User: The target is an ASCH domain-containing protein from the Terrabacteria group.

Target sequence: MSSRVLLLSVRPKYAYKIFEGIKEVELRRTRPRLQEGDLVIVYASSPKKALMGAFNVDKIVQKPLEDLWNEVSEKAAISHSEFCSYYNGLSVGCGIFLNKIYYFPQPVELERLRQAWSDFRPPQSYRYLKPTEVNIVESIAQFDITSFSSKYQTTFNLL

Starting binder: MTDFSKMTLAELNAALEEAAAEYNAATGEDYNAADFVQEILAANVKRSKTDPELKAFFDYLDEFMDTIDLQQDEDFLRQFLRLLQ

Folding the sequences together gives this model.
């Protein structure tokens, strides 16, 4: 049974918009294995280089680009030009809709994260975290996953 | 044994899909190709600290985070598939 916790790399511009509540959908070229209620931990890439917070997934859609744009244009905090450039050469895209967001009281900078997790490497796009890795993030970010979802508490605490 | 240098993009992606299927069969996971790529990259972080070629590969990926479609990048696919050897 696989974990449903995703570590997602996001450019700082868009990571800030997520945690300000402006960006309500994150766009990707491929569909990660996420379901409603799943946890996503956000790493803001260079120059920020920090874990910034987390969100729960509302829903994930995978659609032809015209249909995707029509659904996400008001929520993605991205221009149509940026959307088209991101999806250049593709016909289908993926939207990850955000539900609850949680901005960490202090962002966890990469150097501090590596003190607790020496082999940490930000994913190129995303990767799934094992339960032990999520525990590290909870500890260093002072973030209680059980405050977010009873679903993850049950799955995550299977010992 | 496998020479990836002459494979087309389609052949490289077919090899990737086959590798992901073999990984799923061995581990009980149900990863798609993108999931599999990210999992294998993460599993090789320690090795990248002592392998200069792999470190350069990882440094390249860090610079172009989320701006490269990895399954459309023949050079990435060749290097990734060689890593699996």
């Amino acid at each position: 049974m696989s974990s449903r916790v995703l570590l997602l790399s996001v450019r700082p511009k868009y990571a800030y918009k997520i945690f300000e509540g402006i960006k309500e959908v994150e766009l990707r070229r491929t569909r990660p294995r996420l379901q409603e209620g799943d946890l996503v931990i956000v790493y803001a890439s260079s120059p920020k280089k920090a874990l910034m917070g987390a969100f729960n997934v509302d829903k994930i859609v995978q659609k032809p680009l015209e249909d995707l744009w029509n659904e996400v244009s008001e929520k993605a905090a991205i221009s149509h030009s940026e959307f088209c450039s991101y999806y250049n050469g593709l016909s289908v895209g993926c939207g990850i809709f955000l539900n609850k967001i949680y901005y960490f009281p202090q962002p966890v900078e990469l150097e501090r994260l590596r003190q607790a997790w020496s082999d940490f490497r930000p994913p190129q796009s995303y990767r799934y975290l094992k339960p032990t890795e999520v525990n590290i993030v909870e500890s260093i970010a002072q973030f209680d996953i059980t405050s977010f979802s009873s679903k993850y508490q049950t799955t995550f605490n299977l010992l | 044994m496998t020479d990836f240098s002459k494979m087309t993009l389609a052949e490289l992606n077919a090899a990737l899909e086959e590798a992901a299927a073999e990984y799923n069969a061995a581990t009980g996971e149900d990863y798609n190709a993108a999931d599999f790529v990210q999992e294998i990259l993460a599993a090789n972080v320690k090795r990248s600290k002592t392998d200069p070629e792999l470190k350069a590969f990882f440094d390249y990926l860090d610079e172009f985070m989320d701006t490269i479609d990895l399954q459309q990048d023949e050079d990435f696919l060749r290097q990734f598939l060689r890593l699996l050897q």

Expert: All structures and outcomes here are computed predictions, not experimental measurements.

User: Is changing the binder's glutamine 38 to methionine, in helix 2, harmful or helpful?

Expert: Harmful, the predictions suggest. Gln38 rests against the target's Tyr126 and Arg127. Methionine is similar in length but lacks the polar amide, and the variant has no reliable placement on the target, so the cause is uncertain.

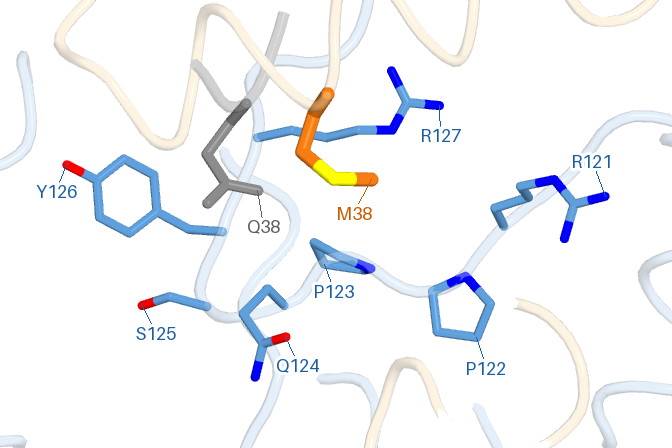
Glutamine 38 to methionine near target Tyr126 and Arg127, with the old side chain gray, the new one orange and target residues blue. Here and below, any dashes link polar atoms that lie close in one sampled model; some don't hold up in repeat predictions, and the text doesn't count them.

User: Does changing glutamate 39 to tyrosine, alanine 42 to lysine and valine 45 to histidine, all in helix 2, help or hurt?

Expert: It hurts predicted binding. Originally, Glu39 pairs with target Lys130, Ala42 touches target Arg127, and Val45 meets target Asp119 and Arg121. The variant cannot be positioned confidently, and no single edit can be blamed.

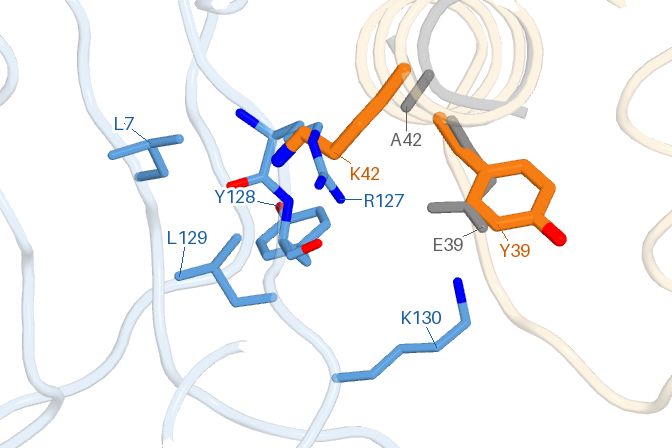
Glutamate 39 to tyrosine and alanine 42 to lysine, overlaid on the earlier pose near target Arg127 and Lys130.

User: Is glutamate 29 to lysine, in a loop, favourable or unfavourable?

Expert: Unfavourable, as modelled. Glu29 has no lasting target contact, yet the variant's pose is uncertain. Contacts don't explain this, though added positive charge may suit an arginine-rich site poorly.

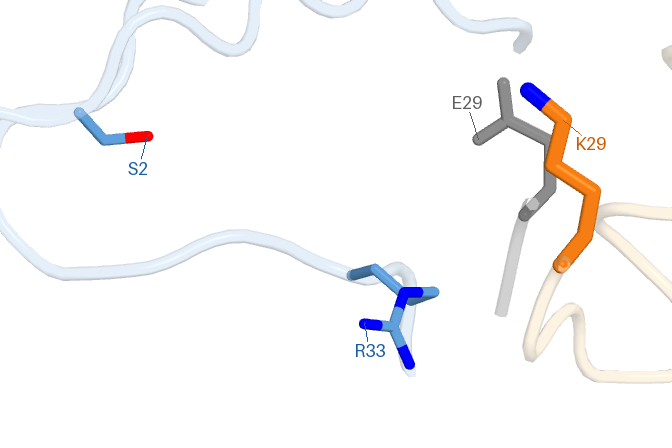
Glutamate 29 to lysine, with target Ser2 and Arg33.

User: Are asparagine 32 to aspartate and phenylalanine 64 to glutamate, in loops, plus aspartate 62 to asparagine, in helix 3, harmful or helpful?

Expert: Harmful, by prediction. Asn32 hydrogen-bonds to the backbone of target Arg31, Asp62 forms a salt bridge with target Arg121, and Phe64 grazes target Gln124. No dependable pose emerges, and the edits' effects cannot be separated.

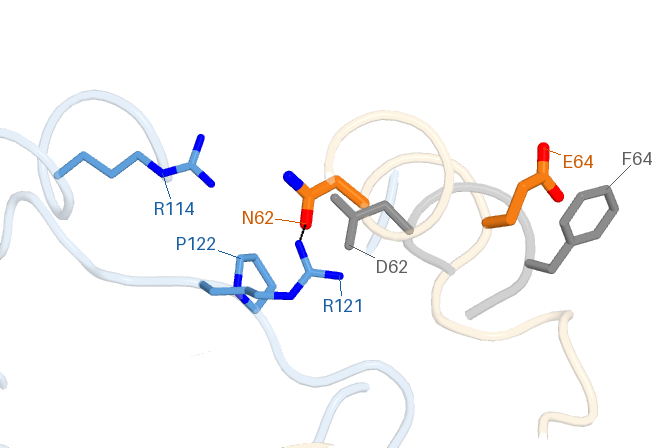
Aspartate 62 to asparagine and phenylalanine 64 to glutamate, with target Arg114, Arg121 and Pro122.

User: Does alanine 42 to methionine help or hurt?

Expert: It is predicted to hurt, so the starting binder remains the working design. Ala42 lies against target Arg127, while the variant has no clear placement. There may be little room for a longer side chain.

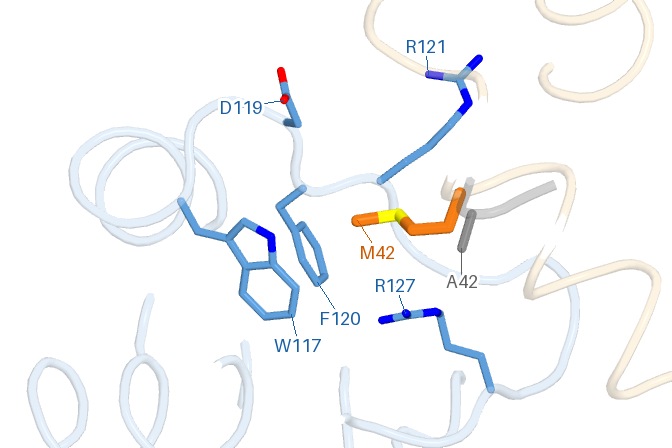
Alanine 42 to methionine, with target Asp119, Arg121 and Arg127.

User: Is methionine 65 to aspartate, in the loop after helix 3, favourable or unfavourable?

Expert: Strongly favourable in the predictions, and this becomes the working design. Met65 lies on target Pro122 and Gln124, whereas Asp65 hydrogen-bonds to Gln124 through its own backbone. The binder's Asp35 also gains a salt bridge with target Arg33, and its Gln38 a hydrogen bond to Gln124. A small acidic residue may seat the loop better on this basic surface.

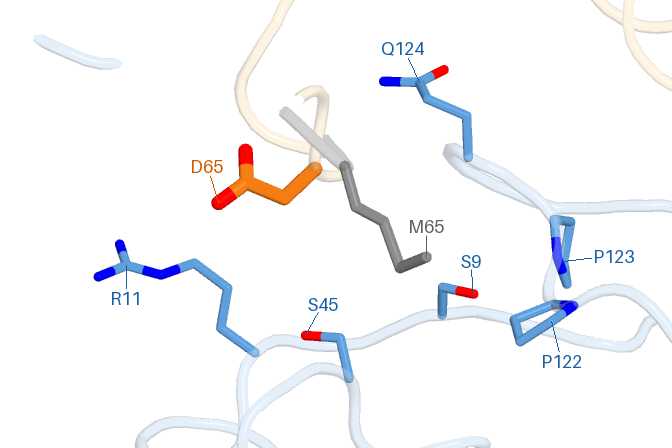
Methionine 65 to aspartate, with target Arg11, Pro122 and Gln124.

User: Is glutamate 39 to phenylalanine harmful or helpful?

Expert: Very harmful, the models suggest. Glu39 now only brushes target Lys130, and Phe39 finds no steady partner. Despite gains elsewhere, the binder's Lys49 loses its salt bridge with target Asp119. A nonpolar ring seems ill suited here.

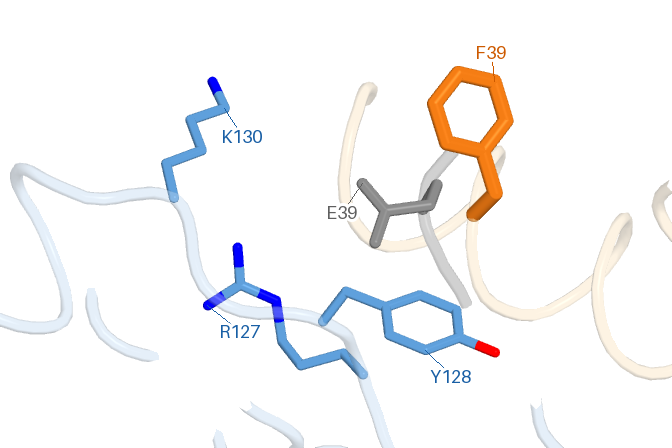
Glutamate 39 to phenylalanine, with target Tyr128 and Lys130.

User: Does tyrosine 31 to glutamate, in the loop before helix 2, help or hurt?

Expert: It hurts, as modelled. Tyr31 sits against target Arg33 and Tyr128, while Glu31 scarcely reaches Arg33, and the binder's Gln38 loses its bond to target Gln124. The ring's broad surface probably matters more than a complementary charge.

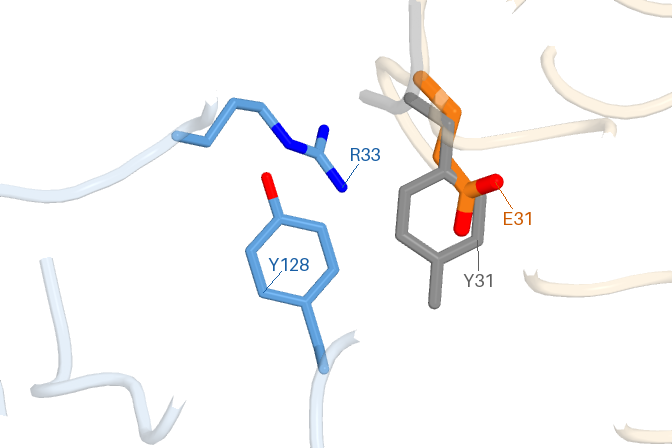
Tyrosine 31 to glutamate, with target Arg33 and Tyr128.

User: Is glutamate 39 to tryptophan favourable or unfavourable?

Expert: Strongly unfavourable for predicted binding. Trp39 leans on target Lys130 more than glutamate does, but the binder's Lys46 loses touch with target Asp119. The bulk may displace helix 2.

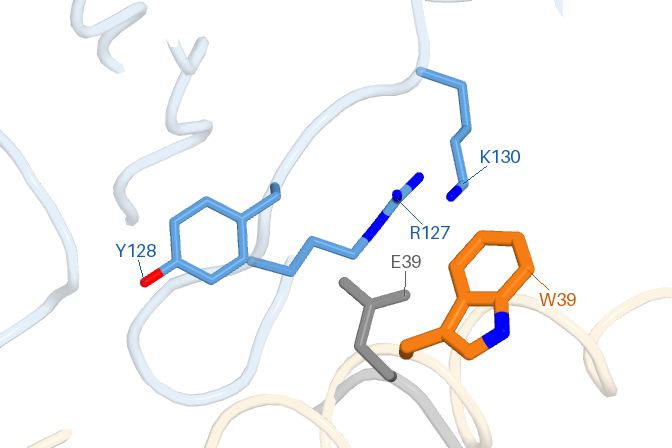
Glutamate 39 to tryptophan, with target Tyr128 and Lys130.

User: Is glutamate 39 to serine harmful or helpful?

Expert: Harmful, according to the predictions. The light contact with target Lys130 disappears, as do contacts from the binder's Asp30, Gln38 and Lys46. Serine is polar but probably too short to reach a partner.

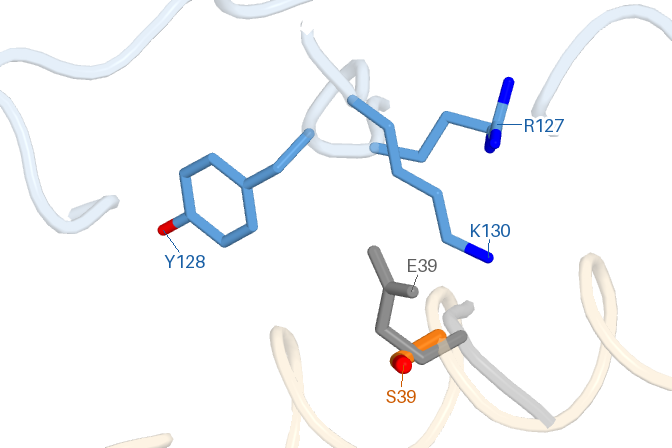
Glutamate 39 to serine, with target Tyr128 and Lys130.

User: Does aspartate 62 to glutamate help or hurt?

Expert: Neither, as modelled, and Asp62 stays. The longer acid trades a salt bridge with target Arg121 for one with target Arg114. The binder's Asp66 gains bonds to target Arg29 and Tyr86, while its Gln38 loses the bond to target Gln124, so the changes may cancel.

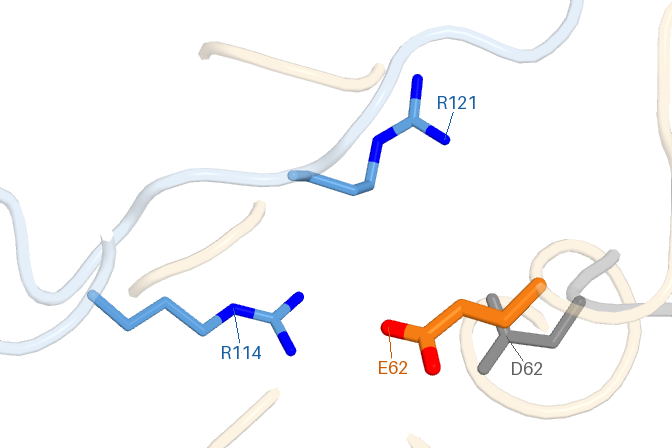
Aspartate 62 to glutamate, with target Arg114 and Arg121.

User: Is tyrosine 31 to histidine favourable or unfavourable?

Expert: Unfavourable, by prediction. Tyrosine covers target Arg33 and Tyr128, but histidine only skims Tyr128. Its smaller ring apparently cannot fill the same space.

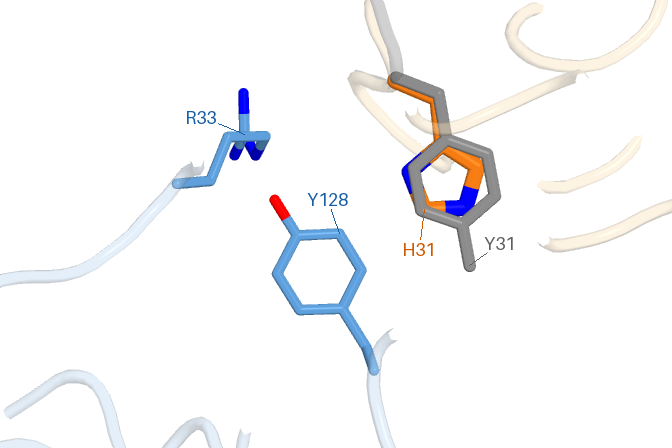
Tyrosine 31 to histidine, with target Arg33 and Tyr128.

User: Is glutamate 39 to glutamine harmful or helpful?

Expert: Helpful, the predictions suggest, and it joins the working design. In place of a faint contact with target Lys130, Gln39 lies against target Tyr128 and hydrogen-bonds to its backbone, though the binder's Asp66 stops resting on target Arg28. Glutamine keeps glutamate's reach and adds a hydrogen-bond donor, a combination that serine and the rings apparently cannot match.

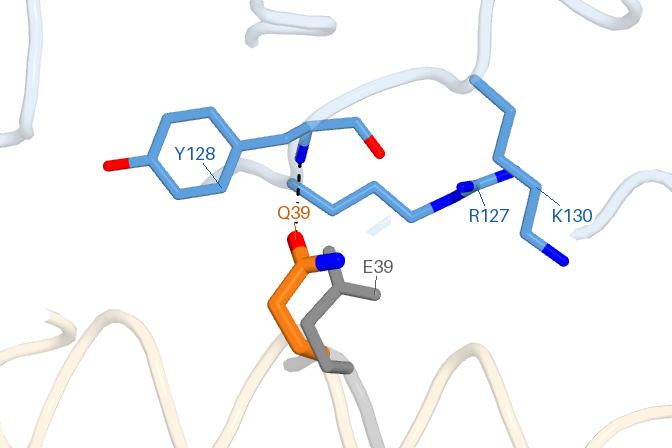
Glutamate 39 to glutamine, with target Tyr128 and Lys130.

User: Does aspartate 30 to leucine, in the loop before helix 2, help or hurt?

Expert: It hurts predicted binding badly. Asp30 forms a salt bridge with target Arg4 and a backbone hydrogen bond to target Arg33. Leu30 merely rests on Arg33, and new contacts from the binder's Asp66 don't compensate. These arginines seem to need an acidic partner.

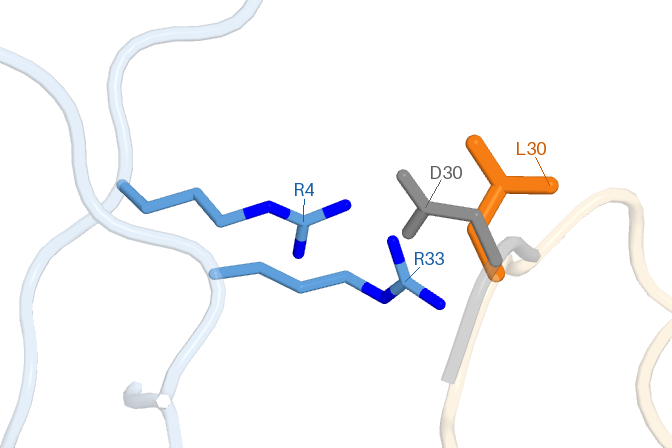
Aspartate 30 to leucine, with target Arg4 and Arg33.

User: Are alanine 34 to aspartate and aspartate 35 to glutamate, in helix 2, plus glutamate 63 to leucine, in helix 3, favourable or unfavourable?

Expert: Favourable in the predictions, and all three enter the working design. Ala34 touches target Thr30, whereas Asp34 hydrogen-bonds to target Ser125. Glu35 gives up the salt bridge with target Arg33, but keeps the hydrogen bonds to target Tyr126 and Tyr128 and now lies against both. Neither residue at binder position 63 has a steady target contact. A closer polar fit may explain the gain, but no edit earns individual credit.

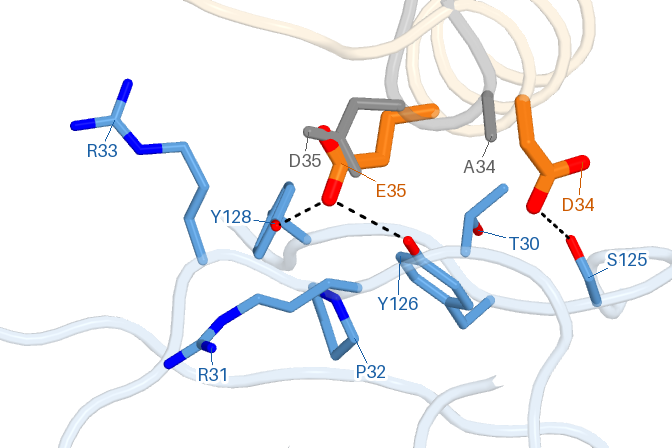
Alanine 34 to aspartate and aspartate 35 to glutamate, with target Arg33, Ser125, Tyr126 and Tyr128.

User: Is aspartate 69 to glycine, in the loop after helix 3, harmful or helpful?

Expert: Very harmful, as modelled. Asp69 lies along target Arg29 and forms a salt bridge with it, while Gly69 hardly touches it. Some contacts appear elsewhere, but the binder's Asp30, Asp34 and Asp65 lose their bonds to target Arg33, Ser125 and Gln124, respectively. Removing the charge and loosening the loop may both contribute.

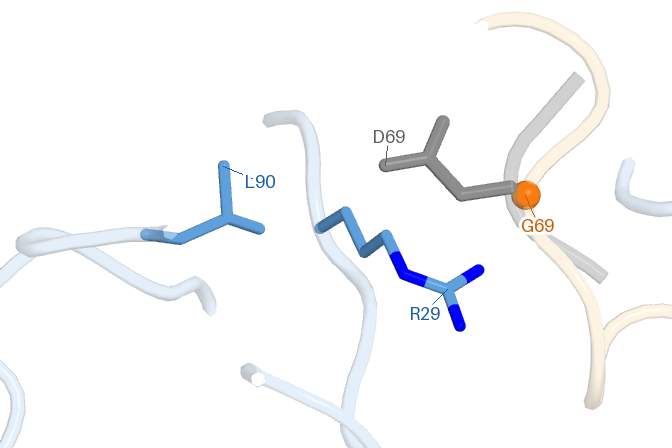
Aspartate 69 to glycine, with target Arg29 and Leu90.

User: Which design is best overall, and what does this target want?

Expert: The working design with Asp34, Glu35, Gln39, Leu63 and Asp65 is predicted to bind far better than the start, with a confidently modelled interface.

Final binder: MTDFSKMTLAELNAALEEAAAEYNAATGEDYNADEFVQQILAANVKRSKTDPELKAFFDYLDLFDDTIDLQQDEDFLRQFLRLLQ

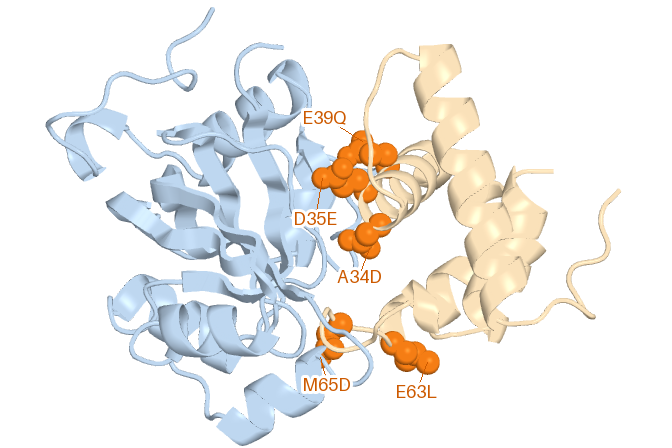
The whole final complex, target pale blue and binder pale orange, with side chains that differ from the start as orange spheres.

The predictions favour acidic binder residues facing the target's arginines: Asp30 at Arg33, either acid at position 62 near Arg121 or Arg114, Asp65 at Arg11, and Asp69 at Arg29. The binder's Asp66 also pairs with target Arg28, though it lies near the like-charged Glu26.

Along the target stretch from Gln124 to Tyr128, they favour hydrogen-bonding side chains, namely the binder's Gln38 and Gln39, and Asp34 and Glu35 as part of a combined edit. They also favour a large aromatic ring at binder position 31 and a small residue at 42.

They disfavour stripping the acid from binder positions 30 or 69, lysine at 29, glutamate or histidine at 31, methionine at 38, 42 or 65, and bulky rings or a short serine at 39.